# Interface changes in a minibinder against a Paracoccus DUF2147 protein

The target is a DUF2147 domain-containing protein from Paracoccus.

Target sequence: MKLASLLFPLALIAAQPAFAADPLAGIWQTSPGRDGGFGHVQIKPCGAGLCGTVVRTFDASGKAVQASDLGAAILDQVQPTGGGGYGEGRIINPESGRSYTARLTLRGDQLDVGGCILMICRNAGTWQRVE

Starting minibinder sequence: SEETAFEVYEVVPGMNAAELREAARNIGRYYRQLREQGEASEEEREQARLLLEFLRDLIELAERGEPSEEDVRRAFQRYLRRIREVHRRFHNQ

The predicted pose of the binder on its target:
């Protein structure tokens, strides 16, 4: 009596589900601040939403600099709301550290960026897609 | 609260009269709802009244043309002073 001792574990390599990248993801150039400086914010998935951080900073002439807000969290857990809208997360002013309910509208390569406090909402600028 | 007042002040300089009116209507509607349901404290109602008065002052400034930073700052300083008075009244120290 011969025992067949070959047990092949059938390892199914599950194809990872292909997620379409959220169109908000990428690198965005901020509207200029009071001193004319601006930044690049990288937006990418984080937890159940999207987060944005400052990855480059520039002076008013467009020269790369080491500004104090480099590495700052700007967007935290923003959620798509449909129709190119994003909300429910936070937008943070890196100069004051104050945060507000985020309100974003994606329009092709433009992103209208704003925040709300006590139902008072302001558009803080329009960002341009870099990547 | 005082922190909320500074948050409002950070937001309002970029708003025109139409945006300020919409905000005032929304705030007034919300607090009217809470009052009718008995869900707004006296302190919260006073804070809402002061915020609405501040927004009304800003609307008036915006309707006269382009308000100066000094005019907006004066309106805010009055609002902040009254918010502090409300805080002291309800948290007497």
């Amino acid at each position: 009596m011969k025992l067949a001792s070959l047990l092949f574990p059938l390892a199914l390599i599950a194809a990872q589900p292909a997620f379409a990248a959220d169109p908000l993801a990428g690198i965005w150039q901020t509207s200029p601040g009071r001193d004319g400086g601006f930044g690049h914010v990288q937006i990418k998935p984080c937890g159940a939403g999207l987060c944005g951080t400052v990855v480059r900073t520039f002076d008013a002439s467009g020269k790369a600099v080491q500004a104090s807000d480099l590495g700052a969290a700007i967007l935290d857990q923003v959620q798509p709301t449909g129709g190119g809208g994003y909300g429910e997360g936070r937008i943070i002013n890196p100069e004051s550290g104050r945060s507000y309910t985020a309100r974003l509208t994606l329009r092709g390569d433009q992103l209208d960026v704003g925040g709300c406090i006590l139902m008072i909402c302001r558009n803080a600028g329009t960002w341009q897609r870099v990547e | 609260s005082e922190e909320t007042a500074f948050e409002v002040y950070e937001v309002v300089p970029g708003m025109n009269a139409a945006e300020l009116r919409e905000a005032a209507r929304n705030i007034g509607r919300y607090y009217r709802q809470l009052r009718e349901q008995g869900e707004a404290s006296e302190e919260e109602r006073e804070q809402a009244r002061l915020l609405l008065e501040f927004l009304r002052d800003l609307i008036e400034l915006a309707e006269r043309g382009e308000p100066s930073e000094e005019d907006v700052r004066r309106a805010f300083q009055r609002y902040l002073r009254r918010i502090r008075e409300v805080h002291r009244r309800f948290h007497n120290q």

All structures and effects on binding described here are computed predictions, not laboratory measurements.

## The glutamates of helix 1

The first mutant, Glu7Ile, replaces a binder glutamate that rests against target Tyr100 and Ile117. The change is expected to hurt binding severely. No reliable complex is predicted, so contacts cannot explain the loss.

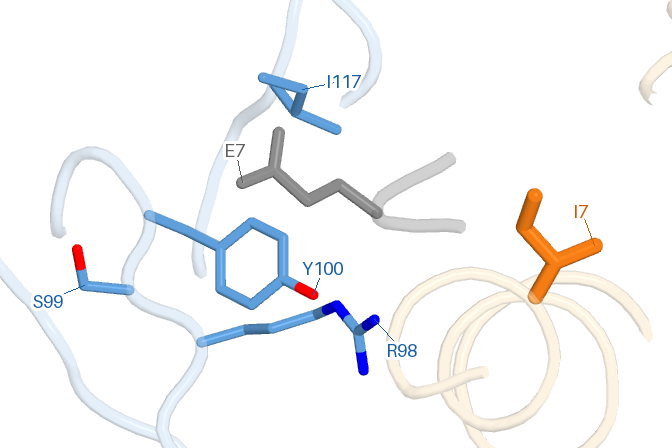
Glu7Ile, overlaid on the earlier design's pose near target Tyr100 and Ile117, with the old side chain gray, the new one orange and target residues blue. These views use one predicted model apiece and draw its polar contacts as dashes; the description keeps to bonds found in a majority of the models.

Glu10Thr changes a binder residue that hydrogen-bonds to target Asn93, Ser96 and Tyr100, touches Arg98 and makes a backbone hydrogen bond with Arg122. This too is expected to hurt greatly. The binder's placement becomes uncertain, probably because threonine lacks the reach and the carboxylate needed to join several polar partners.

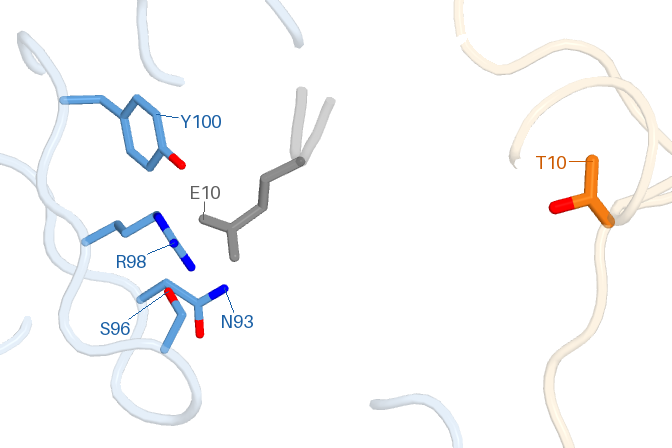
Glu10Thr, overlaid on the earlier pose among target Asn93, Ser96, Arg98 and Tyr100.

Glu7Leu puts leucine in place of the glutamate beside target Tyr100 and Ile117. Binding is expected to be badly hurt, and again no dependable complex emerges. Nonpolar neighbours apparently do not make this a good site for a bulky aliphatic group.

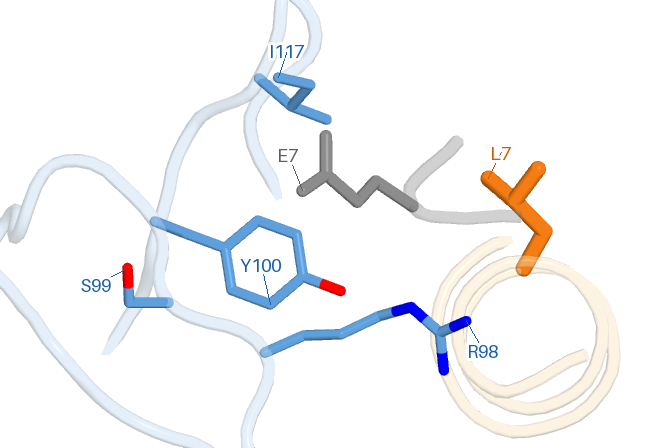
Glu7Leu, overlaid on the earlier pose beside target Arg98, Tyr100 and Ile117.

## Helix 1 and the adjoining loop

Pro13Glu alters a loop residue of the starting design that has no consistent contact with the target. The change is expected to help, and this mutant becomes the best design so far. Glu13 makes a backbone hydrogen bond with target Arg122. Binder Phe6, Val12 and Ile27 gain contacts with target Arg98, Ile120 and Leu118, respectively, while binder Glu7 loses target Ile117, and binder Val8 and Met15 draw away from target Ile120. Removing proline frees a backbone amide and relaxes the loop, which may matter more than the added charge.

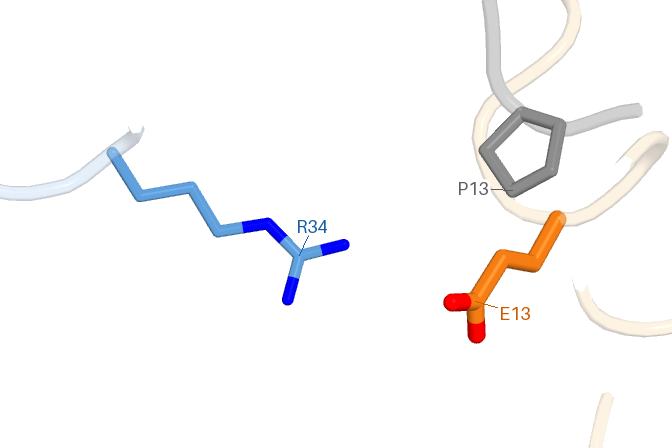
Pro13Glu, shown with target Arg34.

On this new background, Val11Phe enlarges a helix 1 residue that sits among target Tyr100, Ile117 and Ile120 and shares a backbone hydrogen bond with Arg122. It is expected to hurt. The ring keeps those partners and adds target Gly115, Cys116 and Cys121, and binder Glu7 regains Ile117, but binder Phe6 and Ile27 lose target Arg98 and Leu118. The ring may be too large to fit without shifting the binder.

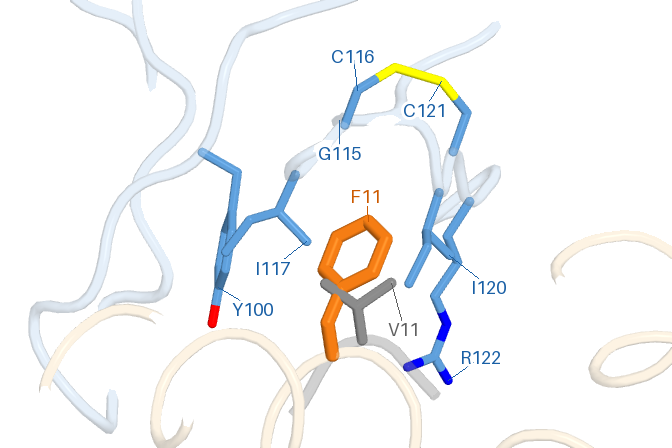
Val11Phe amid target Tyr100, Cys116, Ile117, Ile120 and Arg122.

Thr4Glu+Phe6Val changes two helix 1 residues, which touch target Leu118 and Arg98, respectively. Relative to the best design so far, the pair is expected to hurt. Glu4 only grazes Leu118, while Val6 still meets Arg98. Binder Glu7 and Leu51 gain contacts with target Ile117 and Ile120, but binder Glu10 loses its hydrogen bond to target Asn93. That loss or a charge beside leucine could be responsible, and neither change can be singled out.

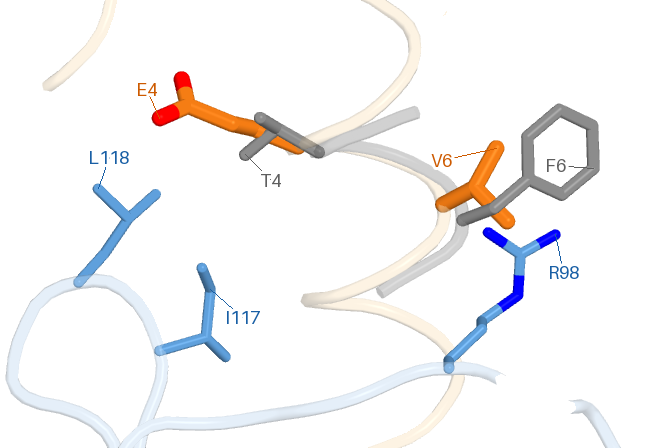
Thr4Glu+Phe6Val with target Arg98, Ile117 and Leu118.

Glu7Ile is now made in the Pro13Glu design, where Glu7 lies against target Arg98 and Tyr100. Here too it is expected to hurt severely. Isoleucine keeps both neighbours and adds target Ile117, so the contacts do not account for the result.

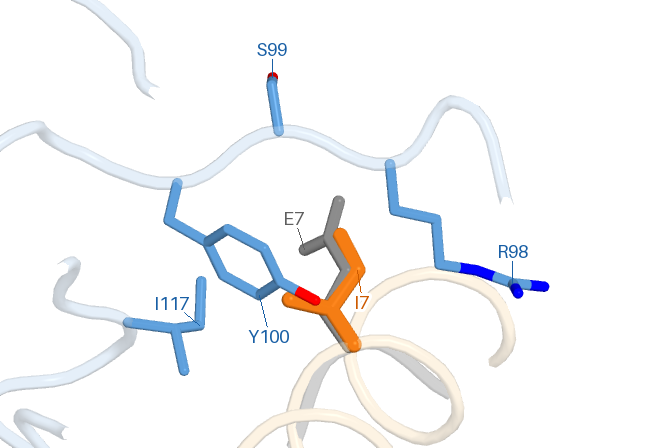
Glu7Ile next to target Arg98, Tyr100 and Ile117.

Val11Ser places a small polar residue where valine meets target Tyr100, Ile117 and Ile120. The swap is expected to hurt a great deal. Serine retains only the backbone hydrogen bond with target Arg122. Binder Val8 regains target Ile120, but binder Ala23 and Ile27 part from target Ile120 and Leu118. Position 11 appears to need enough nonpolar surface to cover this patch.

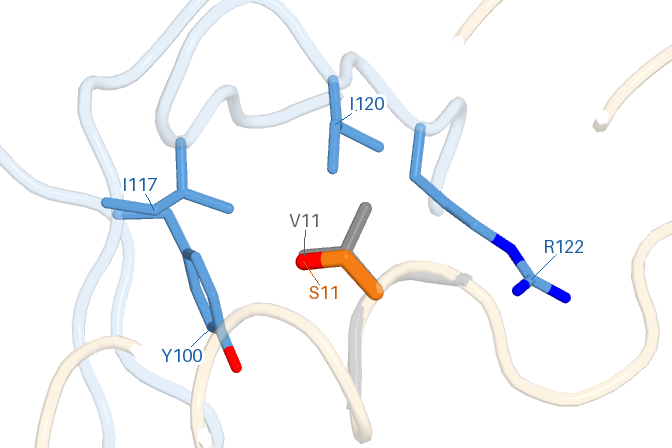
Val11Ser facing target Tyr100, Ile117, Ile120 and Arg122.

Met15Phe replaces a loop methionine in only marginal contact with target Ile120, Cys121 and Arg122. It is expected to help, and it joins Pro13Glu in the best design so far. Phe15 lies against Arg122, and its flat, rigid ring plausibly offers arginine a better surface than flexible methionine does.

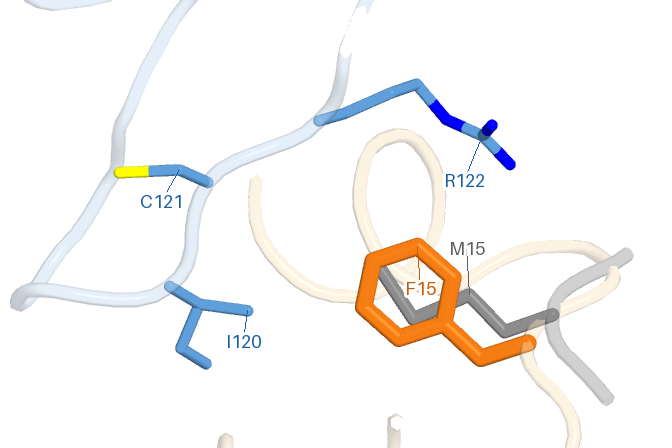
Met15Phe near target Ile120, Cys121 and Arg122.

## Helix 1 and the neighbouring helices

Phe6His+Val11Gln changes both the binder ring beside target Arg98 and the valine among target Tyr100, Ile117 and Ile120. Together the changes are expected to hurt heavily, and the complex cannot be modelled with confidence. A polar amide in the nonpolar patch would echo Val11Ser, although His6 may also contribute.

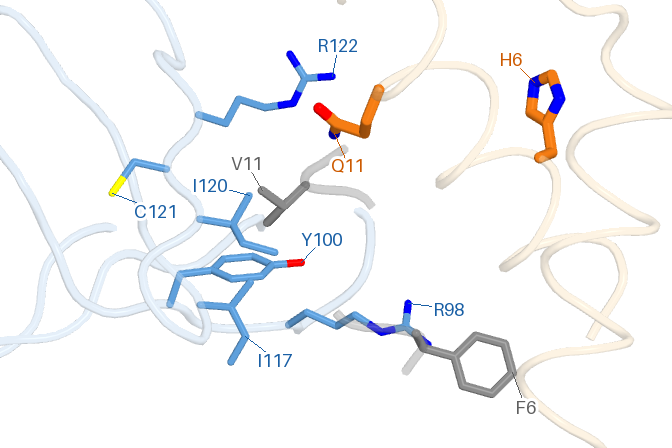
Phe6His+Val11Gln, overlaid on the earlier pose with target Arg98, Tyr100, Ile117 and Ile120.

In Glu7Gln+Asn26His, the original glutamate touches target Arg98, Tyr100 and Ile117, and the helix 2 asparagine just brushes target Met119. This combination is expected to hurt sharply. With no trustworthy placement of the binder, the cause cannot be traced to either change.

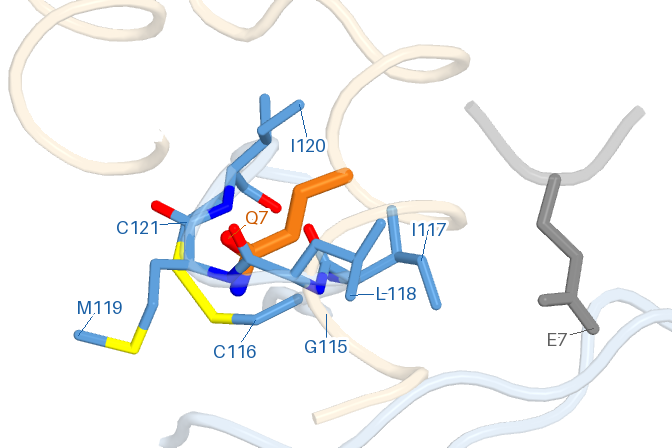
Glu7Gln, overlaid on the earlier pose with target residues Gly115 to Cys121.

Phe6Arg+Val11Ile again alters the binder residues facing target Arg98 and the patch formed by target Tyr100, Ile117 and Ile120. Binding is expected to be hurt severely, and the predicted arrangement is unreliable. Repulsion between Arg6 and target Arg98 is one possible cause and a poor fit of isoleucine is another, but this mutant does not separate them.

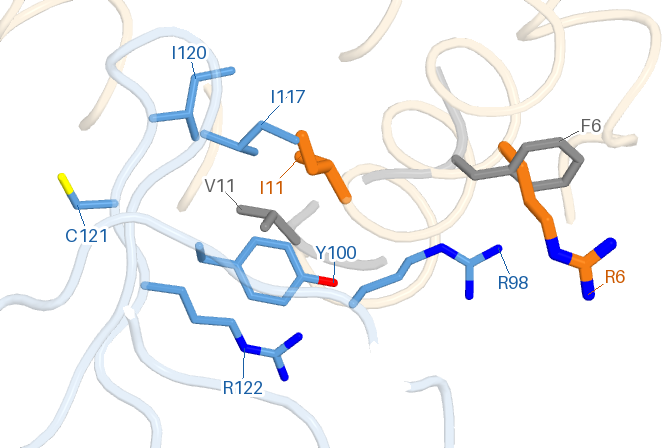
Phe6Arg+Val11Ile with target Arg98, Tyr100, Ile117 and Ile120.

Val8Glu substitutes an acidic residue for the helix 1 valine that contacts target Ile117 and Ile120. It is expected to hurt greatly. No convincing complex is obtained, perhaps because a carboxylate between two isoleucines would shed water without finding a polar partner.

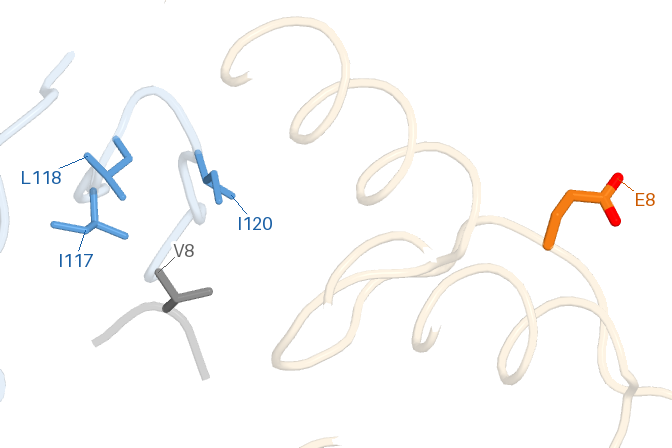
Val8Glu, overlaid on the earlier pose by target Ile117, Leu118 and Ile120.

Val11Leu lengthens the binder side chain lying among target Tyr100, Ile117 and Ile120. The expected effect is about neutral, so valine stays. Leucine preserves these contacts and the backbone hydrogen bond with target Arg122, and it also reaches target Cys116. Binder Glu7 gains a backbone hydrogen bond with target Tyr100, while binder Thr4 loses target Leu118. The site seems to accept this somewhat larger aliphatic group without net benefit.

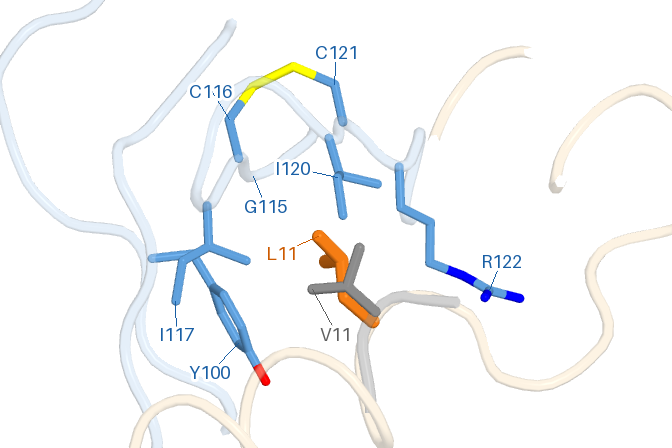
Val11Leu amid target Tyr100, Cys116, Ile117, Ile120 and Arg122.

Glu7Ala+Ile27Val shortens the glutamate beside target Arg98, Tyr100 and Ile117, along with a helix 2 isoleucine that touches target Leu118 and Ile120. The pair is expected to help, and both changes enter the best design so far. Ala7 keeps only Tyr100, and Val27 only Ile120, so added contact is not the explanation. Alanine may stabilize the helix or relieve crowding, but the credit cannot be divided between the changes.

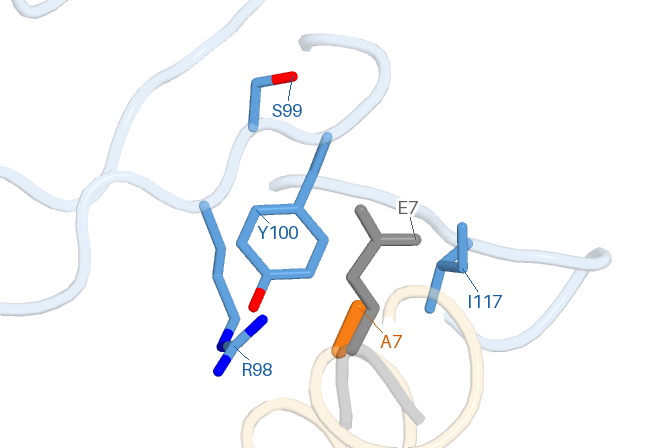
Glu7Ala beside target Arg98, Tyr100 and Ile117.

Val8Ile+Leu51Phe enlarges the valine against target Ile117 and Ile120 and a helix 3 leucine against target Leu118 and Ile120. These changes are expected to hurt badly, and the binder has no well-defined predicted position. Crowding around target Ile120 is a plausible cause, arising from either change or both.

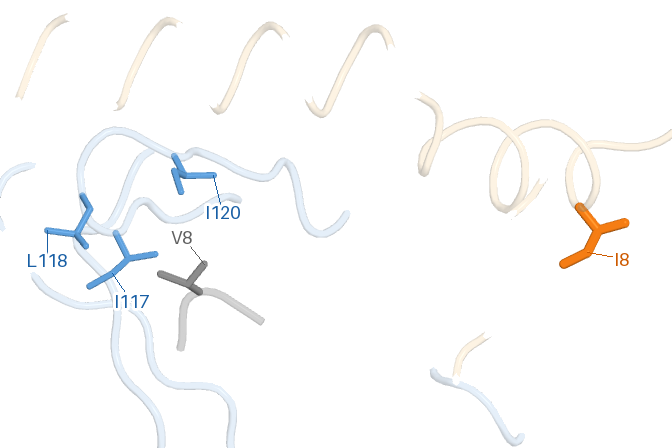
Val8Ile, overlaid on the earlier pose near target Ile117, Leu118 and Ile120.

## The interface as a whole

The best design overall carries Glu7Ala+Pro13Glu+Met15Phe+Ile27Val. Together these changes are expected to help greatly relative to the start, and the interface is predicted with confidence.

Final sequence: SEETAFAVYEVVEGFNAAELREAARNVGRYYRQLREQGEASEEEREQARLLLEFLRDLIELAERGEPSEEDVRRAFQRYLRRIREVHRRFHNQ

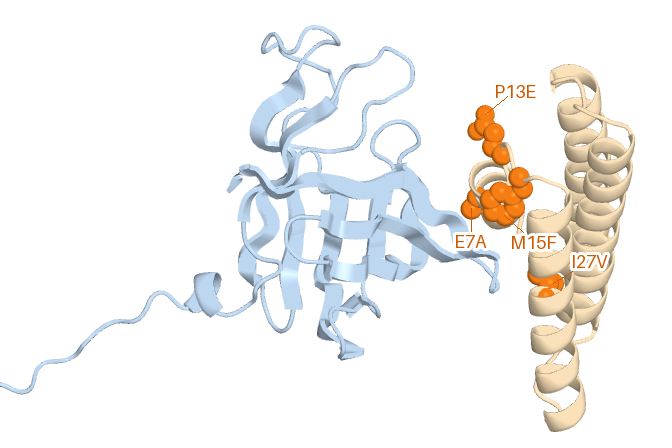
The final complex, with the target pale blue, the binder pale orange and the side chains changed from the start as orange spheres.

The predictions favor a binder that surrounds the target's nonpolar stretch from Ile117 to Ile120 with mostly modest side chains. Binder Thr4, Val8, Val11, Ala23, Val27 and Leu51 do this, while Tyr30 covers target Met119. Alongside, they favor binder Glu10 for its hydrogen bonds to target Asn93, Ser96 and Tyr100. Target Arg122 is held by backbone hydrogen bonds with binder positions 11 and 13, where glutamate is preferred to proline, and by an aromatic ring at 15. Binder Phe6 stays against target Arg98, and alanine is favored at 7, at least together with Val27.

The predictions disfavor isoleucine or leucine at binder position 7, a negative charge at 8, threonine at 10, and serine or phenylalanine at 11, where valine or leucine fits. They also disfavor enlarging positions 8 and 51 together. Against this target, a side chain that touches more residues does not necessarily improve predicted binding.